The target is a glyoxalase/bleomycin resistance protein/dioxygenase from Pseudofrankia.

Target sequence: MMIKLNVGSLDAGVKFYGAVFGAKLALKIQSNAGVVTFPNGGPGLILLPGHADGAKAGAFVIQVPNLREAQARAVSNGATVQGEFTGTPNNQTGRSIDLLDPWGNQVEILQLG

Starting minibinder: SESEEELERVREAVVSELREEHGINAEDELIALFRELYGKGSIEDAIAEMLYFAVQIIERHRQ

This is the structural model for those sequences.
């Protein structure tokens, strides 16, 4: 599944998702759009700066090894915490935090175990 | 129209990036995809599809 994100600029979007989640730029084109991918798997994020039709995507989930460290990095880079949940998906106890990235895209971060 | 011109520019930019930075010639595949996407849905969906396709080509060539 591909997730479209409206970000302020390609460079800012790559910086945020790279610094917070370790995402890597997979493709960049002259028109200032690009794709980032996550080293541990997960969806590709399509970064579409300056496009009015780049409405907020539905929430997507990024699994992280340490929820509090990911939360701290996200907030330091301009994200906003929306809520926190605990559940037991697939017989594993999980904790998650709902974030908004600096551009208002909904991102859930999830720690299993 | 302006939307169609933007999609053409994106196709050309993707073809150029694949050739110059990745050593991949995929112009025919991207022309075919452009024709499938032309005049359908939003321009942002079409751009997203084209970028995703390009990443899949890169991954295929990396093994």
């Amino acid at each position: 599944m591909m997730i479209k994100l409206n970000v302020g600029s390609l460079d800012a979007g790559v910086k945020f998702y790279g610094a917070v989640f370790g995402a890597k730029l997979a493709l960049k084109i002259q028109s200032n759009a690009g794709v980032v991918t996550f080293p541990n798997g997960g969806p590709g994020l399509i970064l579409l700066p300056g496009h009015a039709d780049g409405a907020k995507a539905g929430a997507f989930v990024i699994q992280v090894p340490n929820l509090r460290e990911a939360q701290a990095r996200a907030v330091s880079n301009g994200a906003t915490v929306q809520g926190e949940f605990t559940g037991t998906p697939n017989n594993q106890t999980g904790r998650s935090i709902d974030l908004l990235d600096p551009w208002g895209n909904q991102v859930e971060i999830l720690q299993l175990g | 129209s302006e939307s169609e011109e933007e999609l053409e520019r994106v196709r050309e930019a993707v073809v150029s990036e694949l050739r110059e930075e990745h050593g991949i010639n995929a112009e025919d595949e991207l022309i075919a995809l452009f024709r499938e996407l032309y005049g359908k849905g939003s321009i942002e969906d079409a751009i997203a599809e084209m970028l995703y396709f390009a990443v899949q080509i890169i991954e295929r060539h990396r093994q």

Nothing here was measured in a lab: every structure is a prediction, and every effect is judged by computation.

The first variant makes A13->E/E44->D in the starting binder. A13, in helix 1, rests against target I29, while E44, in helix 3, lies against target H51 and hydrogen-bonds to the backbone of target A52. Predicted binding is much stronger. E13 keeps the I29 contact and reaches target Q30 and S31, hydrogen-bonding to their backbones and to the S31 side chain. The shorter D44 settles against target L48, and binder A48 and E49 now meet target M2. Glutamate's hold on the loop probably matters, though the edits are not separated. Both are carried forward in the template, the best design so far.

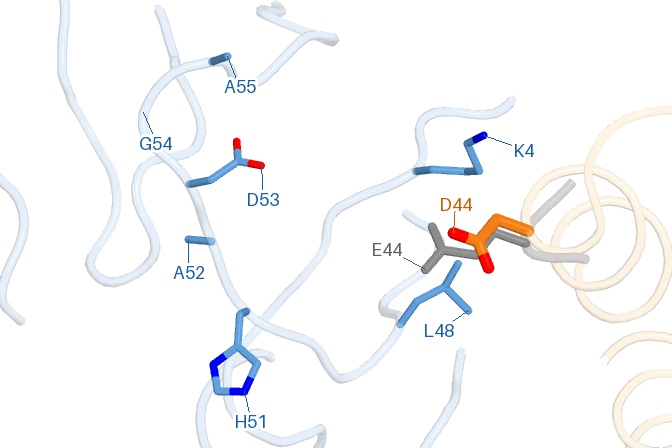
Binder E44->D, with the old side chain gray, the new one orange, and target residues including K4, L48, H51 and A52 blue. In every panel, a dashed line is a polar contact in that particular model; only those that persist from model to model count as bonds in the text.

L51->E/Y52->N changes neighbors in helix 3, where L51 contacts target I29 and Y52 contacts target M2. The variant ranks far lower than the template. It cannot be placed reliably on the target, so its contacts are unknown. A likely cost is putting a carboxylate against the nonpolar I29.

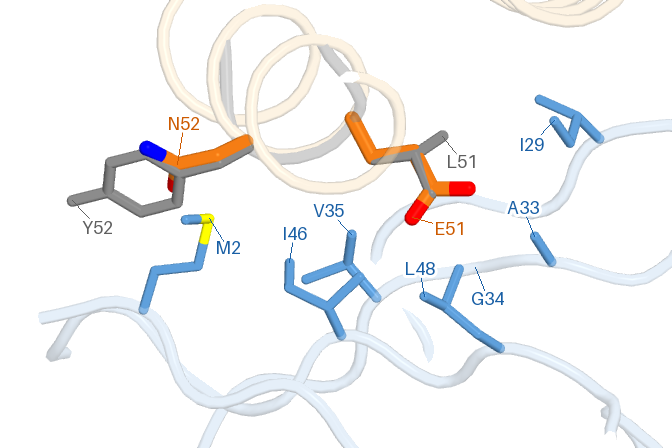
L51->E/Y52->N, overlaid on the template's pose, with target M2, I29, V35 and I46.

In H22->A/D45->G, the outgoing histidine grazes target A26 and the aspartate forms a salt bridge with target K4. Predicted affinity decreases. A22 has no lasting contact, G45 only brushes K4, and binder A48 and E49 lose target M2. The missing charge pair is a plausible cause, and glycine may also loosen helix 3.

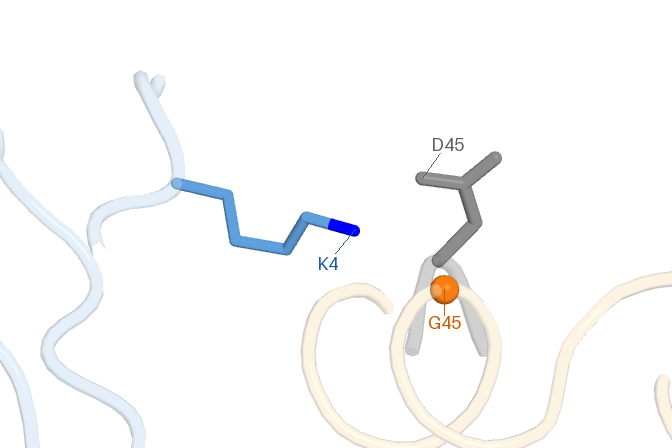
D45->G beside target K4.

R9->Y/E13->Y puts tyrosines into helix 1, where R9 lightly touches target S31 and E13 hydrogen-bonds to the Q30–S31 loop. This variant underperforms by a wide margin in silico, and no dependable binding arrangement emerges. A bulky, neutral ring at 13 probably cannot reproduce the carboxylate's hydrogen bonds, although Y9 may contribute too.

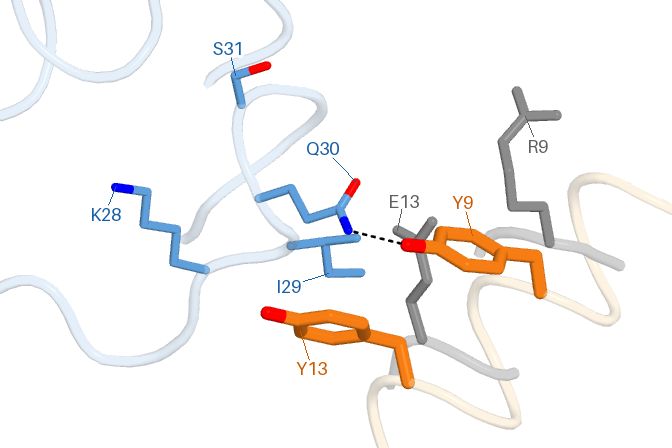
R9->Y/E13->Y with target K28, I29, Q30 and S31.

V10->F/Y38->K alters a helix 1 valine that sits on target I29 and a loop tyrosine with no regular target contact. Predicted binding is much weaker. K38 stays off the interface, while F10 touches target A33 as well as I29, and binder V14 and E17 also meet I29. However, E13 loses its hydrogen bonds to target S31 and its packing against Q30. The larger ring seems to add nonpolar contact at the expense of the polar fit.

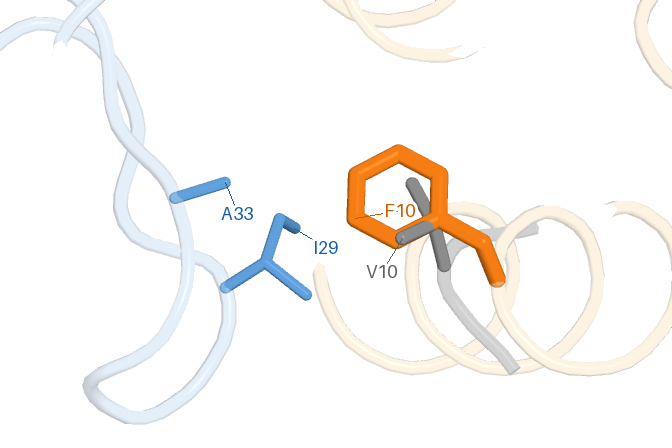
V10->F next to target I29 and A33.

Next comes D44->H/L51->V, at helix 3 residues that lie against target L48 and I29, respectively. Predicted affinity decreases sharply, and the binder's placement becomes uncertain. Valine is shorter than leucine and less favorable in a helix, while histidine removes a negative charge near target K4. Either could be responsible.

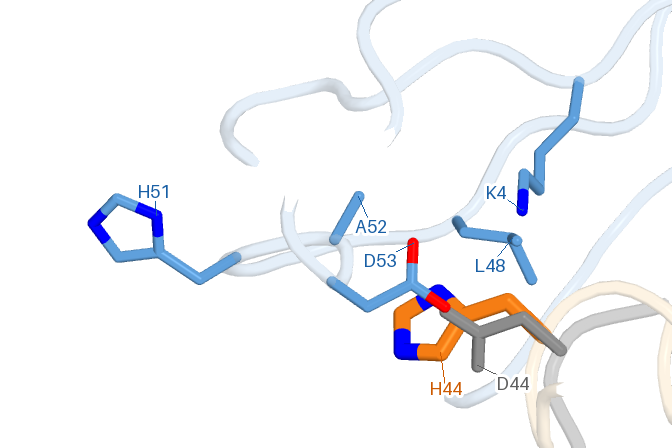
D44->H among target K4, L48, H51, A52 and D53.

E13->A/S16->E replaces the glutamate bonded to target Q30 and S31, along with a helix 1 serine that has no consistent partner on the target. The result ranks far lower. A13 retains only target I29, and E16 makes no stable contact. Binder V14 and L51 gain nonpolar contacts with target I29 and V35, respectively, but these apparently cannot make up for the lost hydrogen bonds.

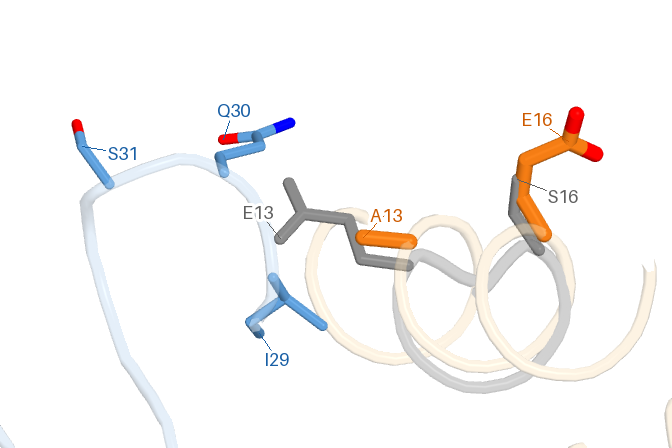
E13->A/S16->E with target I29, Q30 and S31.

With E13->Q/L51->R, both original residues contact target I29, and E13 also bonds to the adjoining loop. Predicted binding is far weaker, with no trustworthy model of the complex. Glutamine keeps glutamate's length but not its charge, and arginine brings a long, charged chain to a hydrophobic patch. The latter echoes the variant containing L51->E, but the blame cannot be divided.

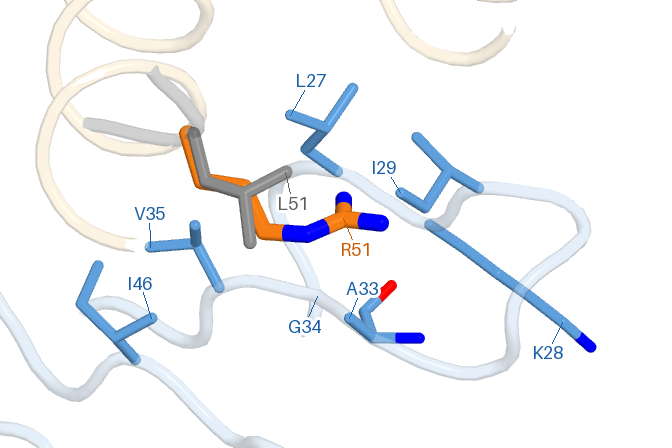
L51->R, superimposed on the template's pose, with target L27, I29, V35 and I46.

A48->Y/A54->Y exchanges two alanines in helix 3. A48 nestles among target M2, K4 and I46, while A54 just reaches target L27. In silico, the variant greatly underperforms the template. Its position on the target is unresolved, but crowding is a reasonable guess, since a tyrosine at 48 would need room where a methyl group already meets the target.

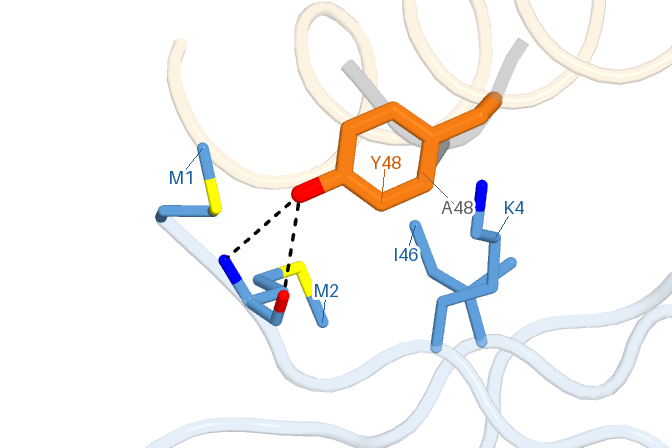
A48->Y amid target M1, M2, K4 and I46.

E13->A/D28->P edits the glutamate facing target I29, Q30 and S31, this time with a helix 2 aspartate outside the interface. Predicted affinity decreases steeply. A13 again touches only I29, and P28 does not engage the target. Proline may distort helix 2, but the lost loop hydrogen bonds offer an explanation shared with the earlier alanine variant.

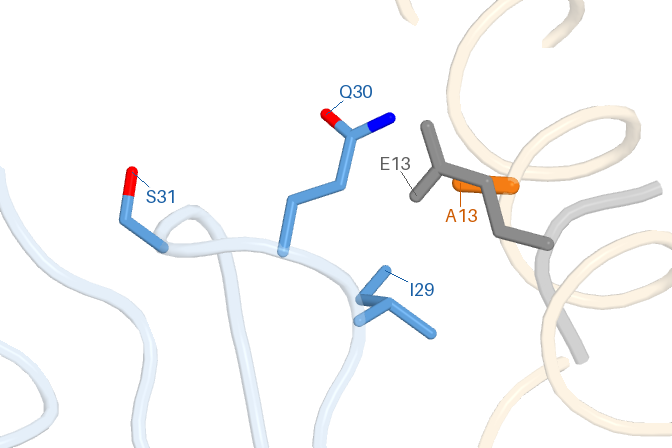
E13->A facing target I29, Q30 and S31.

E21->V/L33->R changes residues in helices 1 and 2, neither in sustained contact with the target. The variant ranks about level with the template. Both new side chains remain off the interface, which probably explains the tolerance. Binder I58 picks up target L27 without evident benefit, and the edits are not kept.

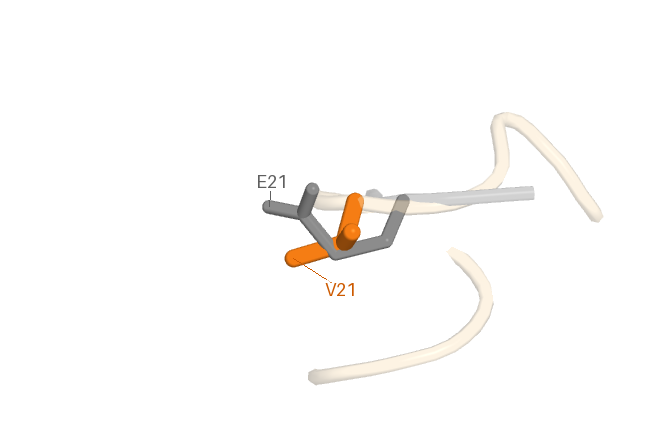
E21->V, with no target residue close enough to draw.

E13->D/D45->G involves the binder's hydrogen bonds to target Q30 and S31 and its salt bridge to target K4. Predicted binding is much weaker. D13 still touches target I29 and bonds to S31 but no longer reaches Q30, and G45 scarcely meets K4. Binder V10 also loses I29. The drop exceeds that of H22->A/D45->G, suggesting that length matters at 13 even when the charge is preserved.

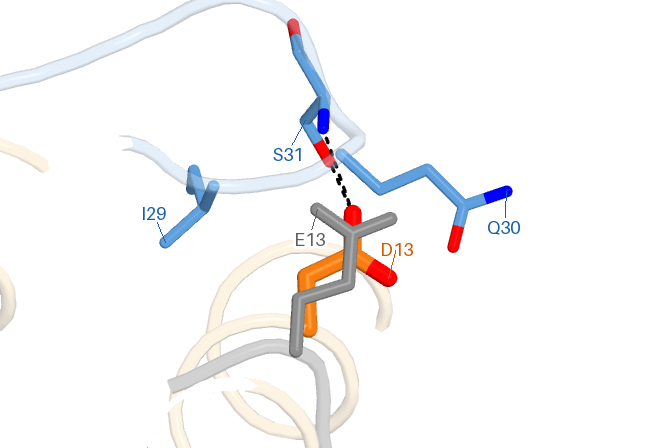
E13->D alongside target I29, Q30 and S31.

In E13->A/L37->V, the glutamate spans target I29 to S31, while the helix 2 leucine has no persistent target contact. This pair ranks far below the template. V37 stays clear of the target, and A13 is left with I29 alone. Alanine at 13 has now fared poorly with three different partner edits, which points strongly to the loss of glutamate as the common cause.

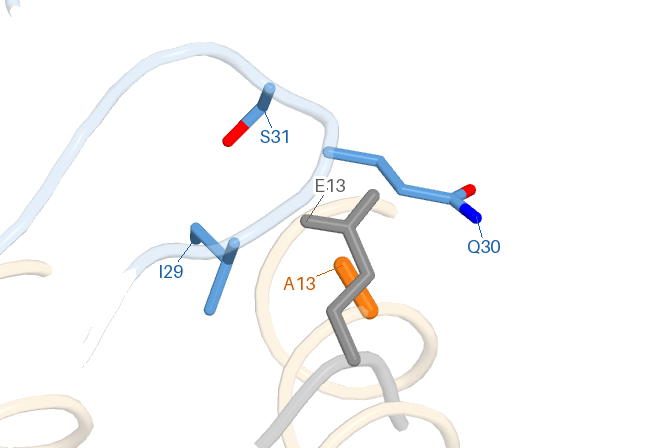
E13->A near target I29, Q30 and S31.

Y38->K/Y52->E replaces the loop tyrosine outside the interface and the helix 3 tyrosine that leans on target M2. Predicted affinity increases. E52 contacts target M1 and M2 and hydrogen-bonds to the M2 backbone, while M2 now meets binder V55 instead of A48 and E49. Since K38 finds no lasting partner on the target, the new backbone bond is the likelier explanation, though neither edit is tested alone. This variant becomes the template.

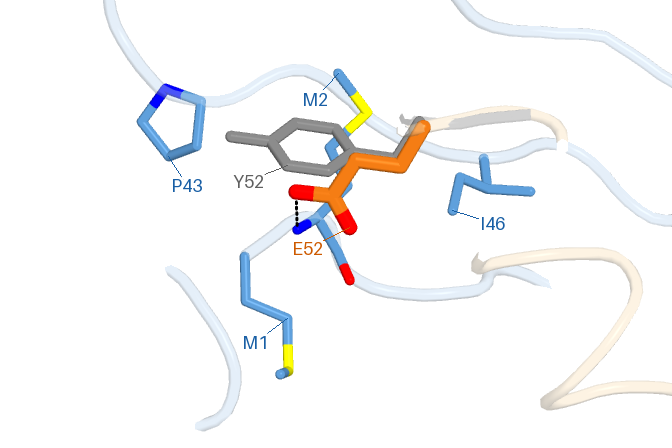
Y52->E with target M1, M2, P43 and I46.

S3->N/G41->P changes a serine early in helix 1 and a loop glycine, both away from the contact surface. Predicted binding is essentially unchanged. Neither replacement engages the target, and the loop appears to accommodate proline. The template stays as it is.

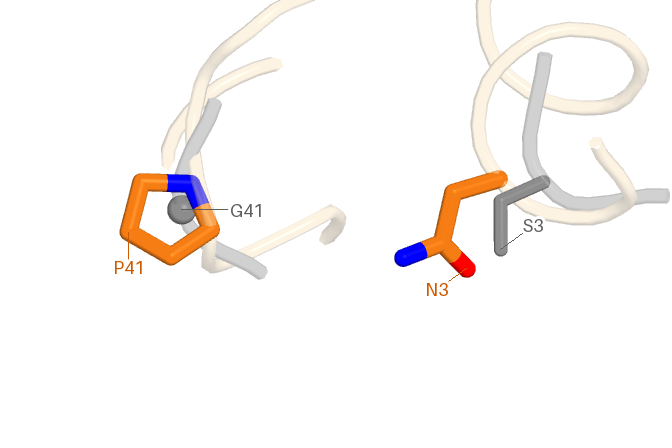
S3->N/G41->P, with no target residue near enough to show.

V10->F/I43->L combines an edit at the valine on target I29 with one at a helix 3 isoleucine that lacks a stable target contact. The variant underperforms in silico. L43 remains uninvolved, and F10 again adds target A33, but binder E13 loses its hydrogen bonds to target Q30 and S31. As before, the ring may shift helix 1 against that loop.

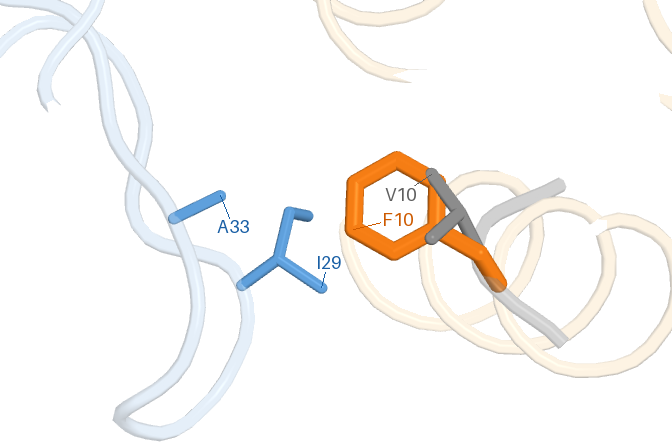
V10->F against target I29 and A33.

V10->F/K40->M pairs the same edit beside target I29 with one at a loop lysine off the interface. It ranks lower than the template. F10 contacts I29 and A33, and M40 gains no regular contact. Binder E13 keeps its bonds to target S31 but lets go of Q30, and binder E17 loses target L27. Every F10 variant disturbs some of E13's hold on the loop, making that the likely shared cost.

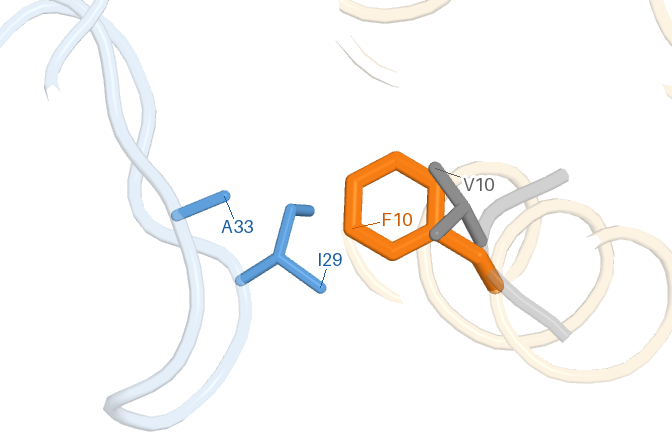
V10->F shown with target I29 and A33.

The best design overall is the template carrying A13->E/Y38->K/E44->D/Y52->E. It ranks far higher than the start, and its interface is predicted with confidence.

Final sequence: SESEEELERVREEVVSELREEHGINAEDELIALFRELKGKGSIDDAIAEMLEFAVQIIERHRQ

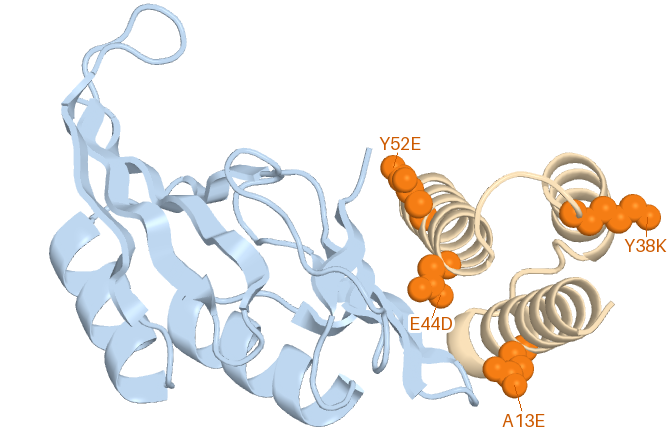
The whole final complex, with the target pale blue, the binder pale orange, and side chains that differ from the start as orange spheres.

The predictions favor a binder that covers the target's hydrophobic strand residues with aliphatic side chains and places acidic ones around them. Binder V10 and L51 cover target I29, V55 meets target M2, A26, L27 and V35, and I58 touches target L27. The small binder A48 fits against target K4 and I46, and binder E17 lies along target L27 and K28.

Among the polar positions, the best-supported preference is glutamate at binder 13, long enough to hydrogen-bond to both target Q30 and S31. The models also favor aspartate at 45 for the salt bridge to target K4, and glutamate at 52 for the backbone of target M2. Binder D44 contacts target K4 and L48 and hydrogen-bonds to H51 in the final model, though its own contribution is unresolved.

Because the edits all come in pairs, the cautions are inferences too. The predictions argue against shortening or replacing binder E13, aromatic bulk at 10 or 48, a charged or smaller residue at 51, and glycine at 45. Edits confined to positions off the interface make little difference, and added nonpolar contact does not improve predicted binding when it comes with a looser hold on the target's Q30–S31 loop.